# A nanobody against the N-terminal domain of an M17 leucyl aminopeptidase

Let's begin with a leucine. It sits almost at the tip of the target's chain, and side chains from the framework, CDR1 and CDR3 of our starting nanobody all gather around it. The target is a Sphingomonadaceae protein containing a peptidase M17 leucyl aminopeptidase N-terminal domain. Every structure and outcome here is computed, and none is measured.

Here is the target: MLMNEVGSAFGVSVDVAAWDAAGAEVELSCAGVFSREAGSAPLAGGLAHLDAVLSGRLTELRRDGVFTGRTGECLLVPTPPGGVHADALLLVGLGDPDGWSTERLRRAMRAATEIALATGAKSAAFAPGMLDSGITPEGTTGAPASLVAGLTDALRARSRLIDLGLAEPAMLQRWVFDVGAARLSAATQQFGDQLIRQAD

And here is the starting nanobody: QVQLQESGGGLVQPGGSLRLSCIASGRTSGLSFMGWFRQVPGKERTFVSGIDLKTDYTYYVNSVKGRFTISRDRAKNTVYLQMNSLKPEDTAVYYCAALDPKSRKDYWGQGTQVTVSS

The predicted pose of the binder on its target:
């Protein structure tokens, strides 16, 4: 299967999909982007695809300091070019790859989810981007847990704000994790397990 | 409502070449991705190569990079996999796959056998 529903959280359905940030068919596509690539690695995979569609403007935005990639930094691109399948693109900072751990994903994911909620998106996707920026497979240990926790942090906070009369009901109905075709089978199980474990 | 038909498999010696084709028919306008997976008996299907149907951006697993080339003919709704410098470990059944993200459906062909042996 190239797209799998793996559970739900706070009334939001959660999928994993064999696509990337450029190819995600959602209203808001979110991409995790480091401040620089790890070691001497070039951008690869889905982030390389995204920057090609942007005609090098992801690299340019980092060079110009408009988007530095600091942990939790967000830049909304409301009118991406047609090669981005989504209606809008969000760049989400993962920080400096030196000393990387997946715990930063929780903060980045929470930030992305809060923006999806605030913009009224009905569907959103997140591409973690770690392997695309030269993080080794070992450096991705615990990523599904951190991503699910970040999603649920934001949804739980929004649910409480709604209960207290401080926010409107959310429009968000679907969240997709972009895992690429090569990792889809493992990701289906890993994200599904984390949704169950964290559902208390 | 999408059918995929592979062709081009066969027996080839190490170092040889094959070109696989996958023709998509039916309601193909909603497809966002087409690609190739392969399966050795007793193992799960694994990704080989793919193409984004909107941008023509191409993807390869590391073990085939530089040896395999994916391309497409938009007018014929056909995706090709040019397989050069074939090795015995490339022996597998090769499946074409396509994704329709709106229906959350993926489509698979019946597979074509590629055998690389002396």
């Amino acid at each position: 299967m190239l797209m799998n529903e793996v559970g739900s959280a706070f009334g939001v359905s959660v999928d994993v999909a064999a696509w990337d940030a450029a190819g995600a068919e959602v209203e808001l596509s979110c991409a995790g982007v480091f401040s620089r690539e790890a070691g001497s690695a070039p951008l690869a995979g889905g982030l390389a695809h995204l920057d090609a569609v942007l005609s090098g403007r992801l690299t340019e935005l980092r060079r110009d300091g408009v988007f530095t990639g600091r942990t939790g930094e967000c830049l909304l691109v409301p009118t991406p070019p047609g090669g981005v399948h989504a209606d809008a693109l969000l760049l989400v900072g993962l920080g400096d790859p030196d000393g990387w751990s997946t715990e930063r994903l929780r903060r980045a994911m929470r930030a992305a989810t809060e923006i999806a909620l605030a913009t009224g998106a009905k569907s959103a996707a997140f591409a973690p981007g770690m392997l695309d920026s030269g993080i080794t497979p070992e450096g991705t240990t615990g990523a599904p847990a951190s991503l699910v926790a970040g999603l649920t942090d934001a949804l739980r906070a929004r649910s409480r704000l709604i209960d207290l009369g401080l926010a409107e009901p959310a429009m968000l109905q679907r969240w997709v994790f972009d895992v690429g075709a090569a990792r889809l089978s493992a990701a289906t199980q890993q994200f599904g397990d984390q949704l169950i474990r964290q559902a208390d | 409502q999408v059918q995929l038909q592979e062709s081009g498999g066969g027996l080839v010696q190490p170092g040889g070449s094959l070109r696989l084709s996958c023709i998509a028919s039916g309601r193909t306008s909603g497809l966002s991705f087409m690609g190739w997976f392969r399966q050795v008996p007793g193992k799960e299907r694994t990704f080989v190569s793919g193409i984004d149907l909107k941008t023509d951006y191409t993807y390869y697993v590391n073990s085939v990079k530089g040896r395999f080339t994916i391309s497409r003919d938009r007018a014929k709704n056909t995706v090709y996999l040019q397989m050069n410098s074939l090795k015995p470990e490339d022996t597998a059944v090769y499946y074409c796959a396509a994704l329709d993200p709106k229906s959350r459906k993926d489509y698979w062909g019946q597979g074509t056998q590629v055998t690389v042996s002396s």

We number sequentially along each chain, without an antibody numbering scheme. Our leucine is the target's Leu2. Elsewhere, the nanobody's CDR2 settles around the target's helical His49, while CDR3 reaches its Trp19, Glu25, Glu5 and Asp15. In each round, a script mutates the best design so far, which we call the parent, and the variant is compared with it.

## Round 1: Gly30Asn

Gly30Asn is predicted to be tolerated, with no real gain. Neither residue at this CDR1 position holds a lasting contact with the target, so the new amide has no partner. The binder's Asp106 picks up a hydrogen bond to the backbone of the target's Met1, to no apparent benefit. We keep the parent.

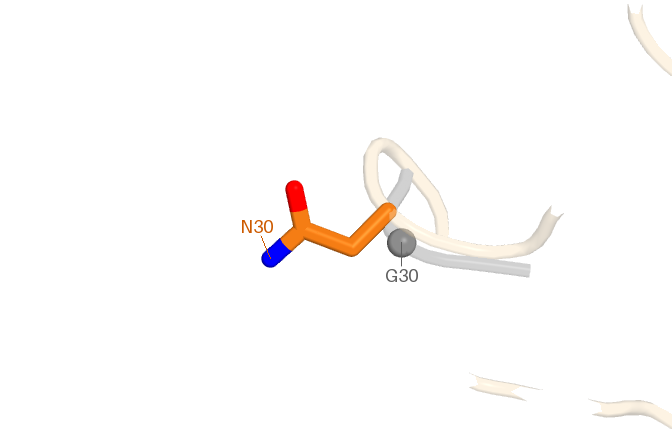
Gly30Asn has no target residue near enough to draw; in these close-ups, old side chains are gray, new ones orange and target residues blue. The close-ups each come from a single predicted structure, whose polar contacts are dashed; only those that persist from model to model count as bonds in the text.

## Round 2: Ser32Gly

Ser32Gly is predicted to impair binding. This CDR1 serine only grazes the target's Glu25 and His85, yet with glycine there is no reliable model of the complex. Such faint contacts hardly explain the loss, though added loop flexibility might. Serine stays.

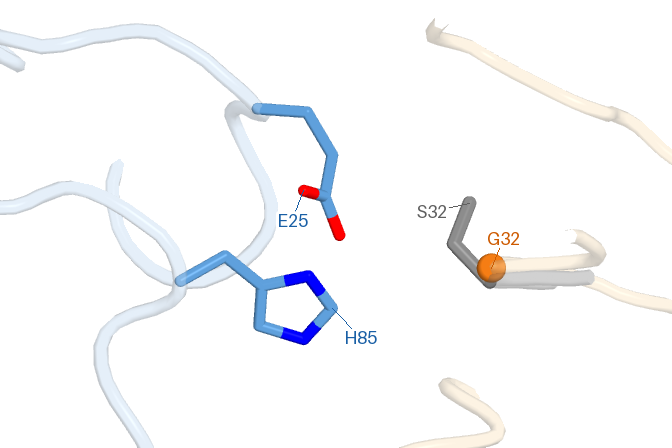
Ser32Gly is shown with the target's Glu25 and His85.

## Round 3: Tyr59Lys

With Tyr59Lys, expected affinity is about unchanged. The CDR2 tyrosine lies against the target's Asp20 and His49 and hydrogen-bonds to both. Lysine replaces all that with a salt bridge to Asp20. It looks like an even trade, and the parent stands.

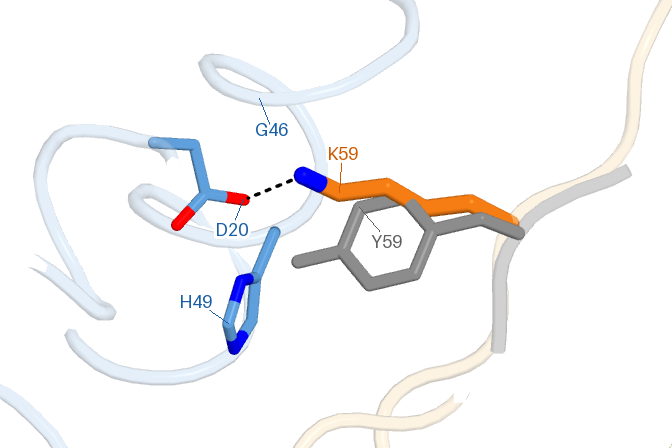
Tyr59Lys appears beside the target's Asp20, Gly46 and His49.

## Round 4: Leu99Phe

Leu99Phe is predicted to be tolerated. In CDR3, leucine rests on the target's Leu2 and Met3, and phenylalanine extends that contact to Trp19. Meanwhile, the binder's Tyr59 stops packing against the target's His49. This nonpolar patch seems to accept a ring without rewarding it, so we retain leucine.

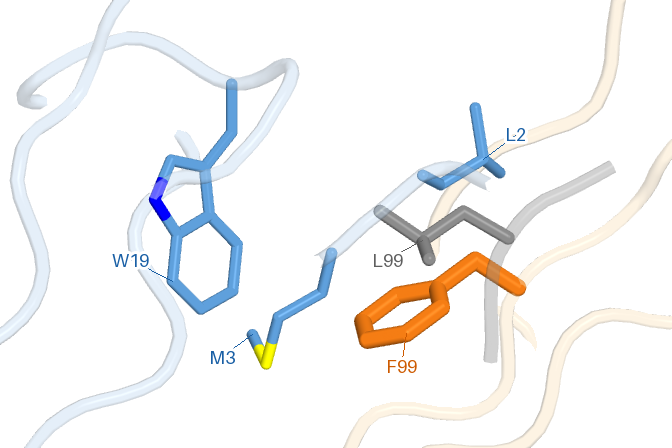
Leu99Phe is drawn with the target's Leu2, Met3 and Trp19.

## Round 5: Arg104Phe

Arg104Phe is expected to reduce affinity. Consider what this CDR3 arginine does: it lies along the target's Met3 and forms salt bridges with Glu5 and Asp15, both on strands. Phenylalanine removes a positive charge near the target's Arg174, but cannot pair with either acid, and the variant finds no convincing pose. The salt bridges probably outweigh the repulsion. Arginine remains.

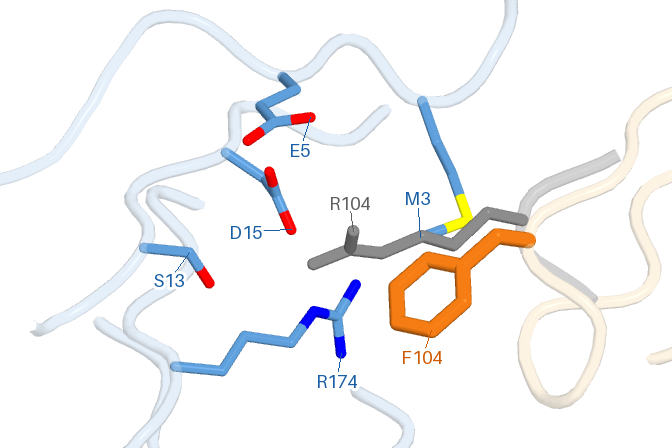
Arg104Phe is shown among the target's Met3, Glu5, Ser13, Asp15 and Arg174.

## Round 6: Tyr59Lys/Pro101Gly

Tyr59Lys/Pro101Gly is predicted to improve binding. Lysine again swaps the tyrosine's contacts for a salt bridge to the target's Asp20. In CDR3, proline had pressed against the target's Trp19 and Glu25, whereas glycine just brushes those residues and Met3. The binder's Leu99 now reaches the target's Trp19, and its framework Trp108 reaches Leu2.

Since the lysine alone made little difference, the gain probably involves the glycine, perhaps by letting CDR3 settle differently. We have not seen it without the lysine, though. Both mutations enter the new parent.

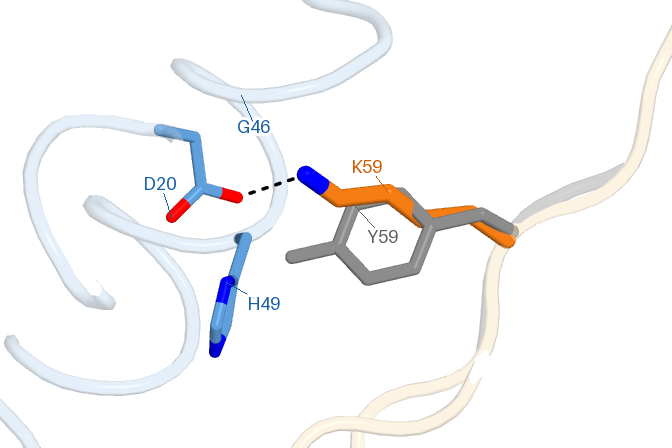
The Tyr59Lys half of the pair is shown with the target's Asp20, Gly46 and His49.

## Round 7: Tyr57Met

Tyr57Met is predicted to be severely damaging. The parent's CDR2 tyrosine packs against the target's His49, and with methionine no dependable pose emerges. A flexible chain is presumably a poor substitute for a flat ring beside that histidine. We keep tyrosine.

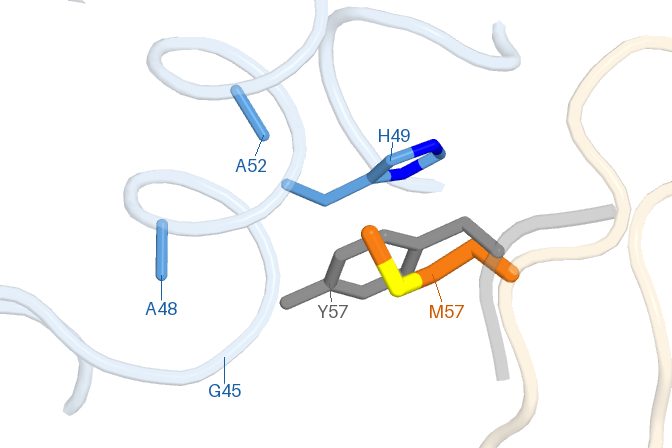
Tyr57Met appears with the target's Gly45, Ala48, His49 and Ala52.

## Round 8: Ser32Gly

Ser32Gly, made in the current parent, is predicted to be advantageous. Here the serine packs against the target's Glu25, while glycine makes only glancing contact with Glu25 and His85. The backbone of the binder's Gly101 gains a hydrogen bond to that glutamate. There are apparent costs: the binder's Lys54 loses its hydrogen bond to the target's Gly82 backbone, and the binder's Asp52 and Asp100 come near the target's Asp20 and Glu25, respectively.

Notice that this same mutation was unfavorable in round 2. Perhaps the extra room helps only once position 101 is glycine, though position 59 has changed too. We carry Gly32 forward.

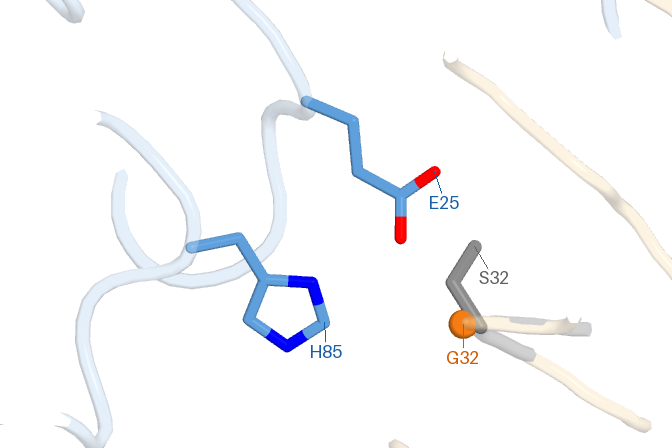
Ser32Gly is drawn in this background with the target's Glu25 and His85.

## Round 9: Ala98Val

Ala98Val is inferior by the score. At the base of CDR3, both residues scarcely reach the target's Leu2, so the added bulk buys no packing. The backbone of the binder's Lys102 also loses a hydrogen bond to the target's Glu25, suggesting that the branched side chain nudges the loop. Alanine stays.

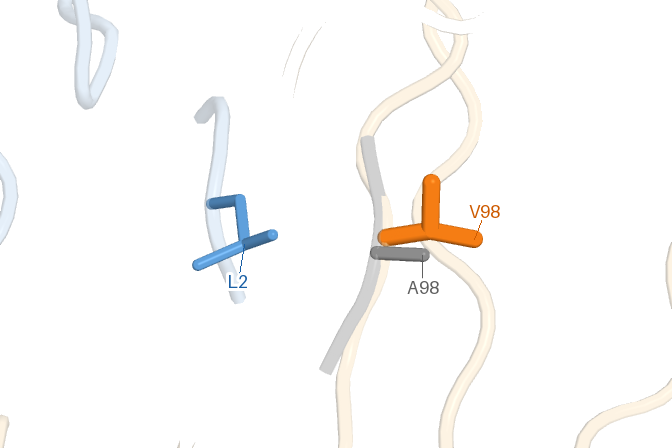
Ala98Val is shown beside the target's Leu2.

## Round 10: Phe33Met

Phe33Met is expected to enhance affinity. The CDR1 phenylalanine sits against the target's Leu2, whereas methionine gives up that contact and only skims Ala18. The contacts do not explain this gain. Methionine joins the parent.

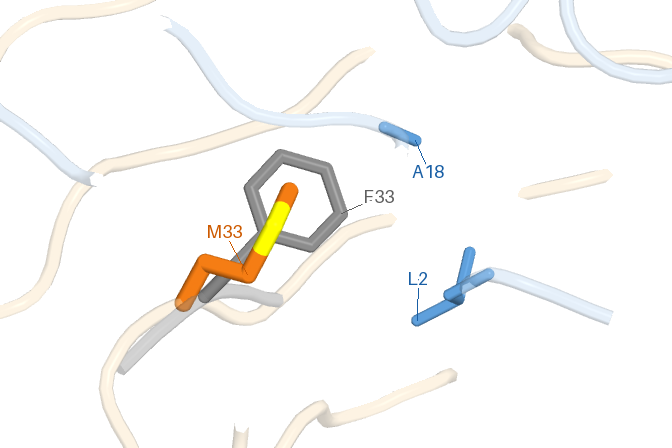
Phe33Met appears with the target's Leu2 and Ala18.

## Round 11: Gly32Lys/Asp100Tyr

Gly32Lys/Asp100Tyr is predicted to impair binding greatly. In the parent, Gly32 lies lightly against the target's Glu25 and His85, and CDR3's Asp100 sits near that same glutamate. Adding a positive charge and removing a negative one sounds attractive, but no credible pose results. Two large side chains may crowd the spot, although we cannot divide the blame. Neither is kept.

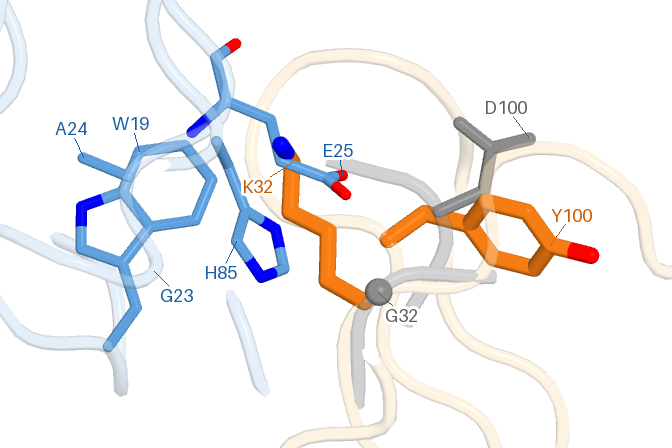
Gly32Lys/Asp100Tyr is laid onto the parent's pose, with the target's Trp19, Gly23, Ala24, Glu25 and His85.

## Round 12: Gly32Asn/Lys59Tyr

For Gly32Asn/Lys59Tyr, we expect reduced affinity. Asparagine goes beyond glycine's light touch, hydrogen-bonding to the target's Gly23 backbone and packing against Glu25. Tyrosine trades the salt bridge for hydrogen bonds to the target's Asp20 and His49. The binder's Lys54 regains its bond to the target's Gly82, and the binder's Asp100 no longer sits close to Glu25.

However, the binder's Asp52 and Leu99 lose their packing against the target's His85 and Trp19, respectively. That may outweigh the new hydrogen bonds, but neither mutation is isolated here. The parent stands.

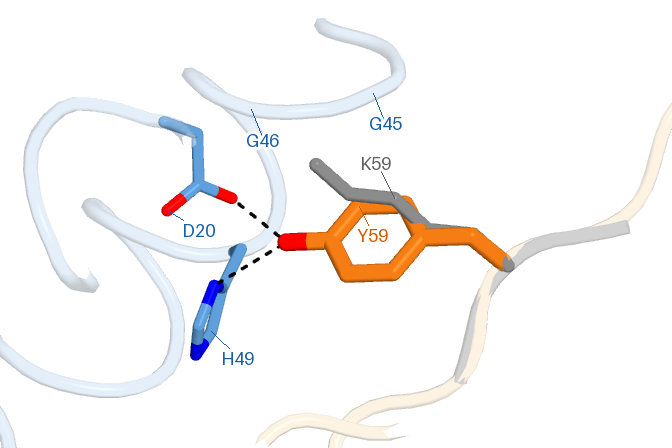
The Lys59Tyr half of the pair is shown with the target's Asp20, Gly45, Gly46 and His49.

## Round 13: Thr55Arg

Thr55Arg is predicted to be highly damaging. This CDR2 threonine hydrogen-bonds to the target's His49 and nestles among His49, Val53 and Gly83. With arginine, the complex cannot be modelled with confidence. The niche probably suits a short polar side chain and has no room for a long charged one. We retain threonine.

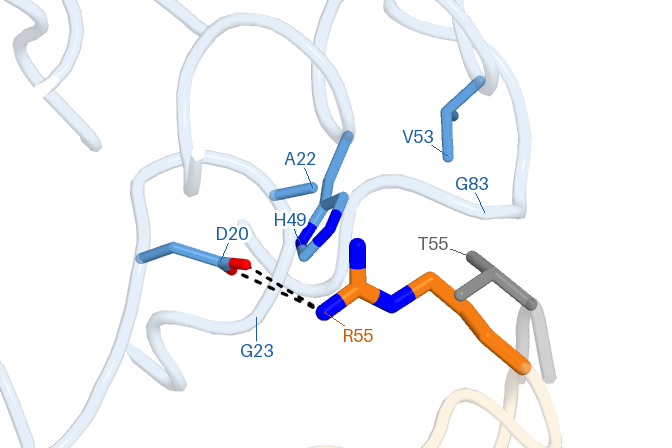
Thr55Arg is drawn with the target's Asp20, Ala22, Gly23, His49, Val53 and Gly83.

## Round 14: Asp100Thr

Asp100Thr is expected to reduce affinity sharply. The aspartate's only notable encounter with the target is an apparent repulsion from Glu25, yet threonine leaves us without a trustworthy pose. The interface contacts offer no explanation. Both variants lacking this aspartate fare badly, so it may help shape CDR3. It stays.

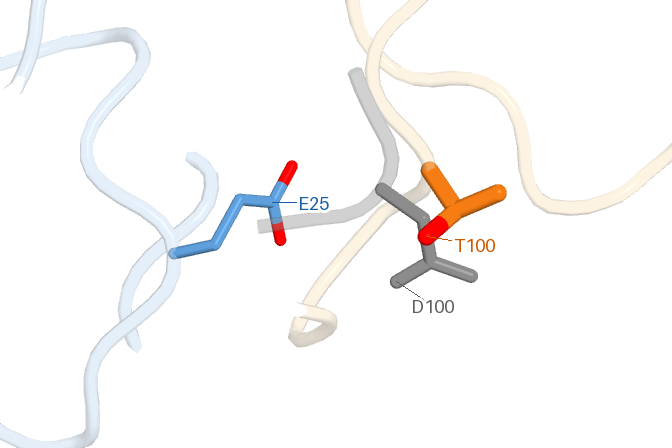
Asp100Thr appears beside the target's Glu25.

## Round 15: Lys102Trp

Lys102Trp is predicted to improve binding. The CDR3 lysine packs against the target's Glu25 and hydrogen-bonds to it through the backbone. Tryptophan preserves both interactions and spreads onto Val26 and Glu27. The broad ring plausibly covers enough of this loop to offset a lost hydrogen bond between the binder's Gly101 backbone and the target's Arg174. We adopt it.

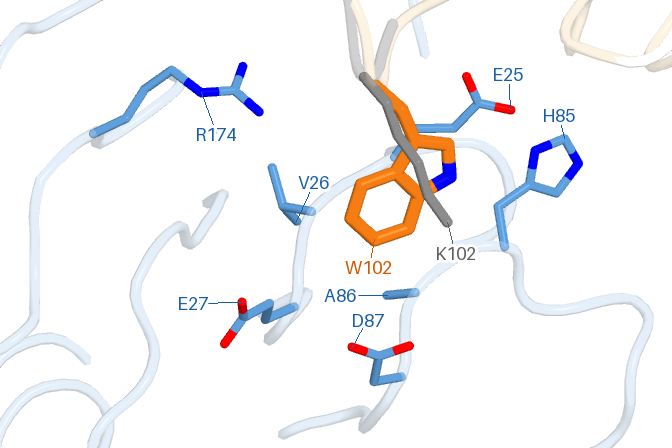
Lys102Trp is shown with the target's Glu25, Val26, Glu27, His85, Ala86, Asp87 and Arg174.

## The design with Ser32Gly/Phe33Met/Tyr59Lys/Pro101Gly/Lys102Trp

That variant is our best overall. It is far superior to the start by the score, and its interface is modelled with confidence.

Here is its sequence: QVQLQESGGGLVQPGGSLRLSCIASGRTSGLGMMGWFRQVPGKERTFVSGIDLKTDYTKYVNSVKGRFTISRDRAKNTVYLQMNSLKPEDTAVYYCAALDGWSRKDYWGQGTQVTVSS

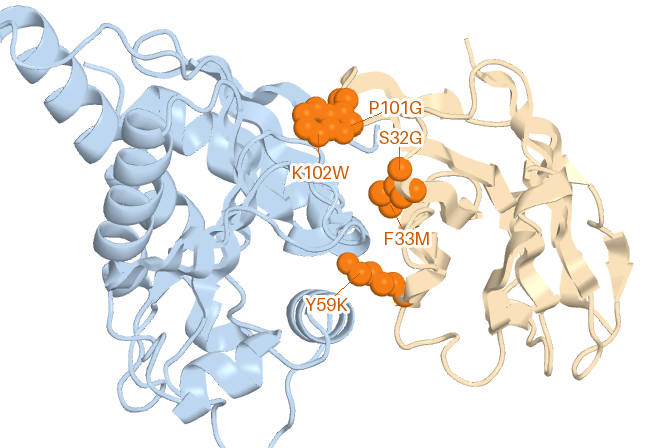
The whole complex shows the target in pale blue and the binder in pale orange, with side chains that differ from the start as orange spheres.

## What this target wants

Return to the target's Leu2. In the model, it is surrounded by the binder's Phe37, Leu99, Asp106 and Trp108, a largely nonpolar setting, although of these only position 99 was varied. Around the target's His49, the predictions favor an aromatic ring at binder position 57 and a small hydrogen-bonding side chain at 55. They favor a positive charge at 104, facing the target's Glu5 and Asp15, and accept one at 59, facing Asp20.

Along the target's Glu25 loop, they favor a broad aromatic at binder position 102, with backbone hydrogen bonds from 101 and 102. Glycine at 101 is favored in company with Lys59, and glycine at 32 only in the background carrying both. Methionine is preferred at 33, for reasons we cannot see.

Finally, the predictions argue against bulk at binder positions 55 and 98, against losing the ring at 57 or the charge at 104, and against replacing Asp100 merely because its charge looks misplaced.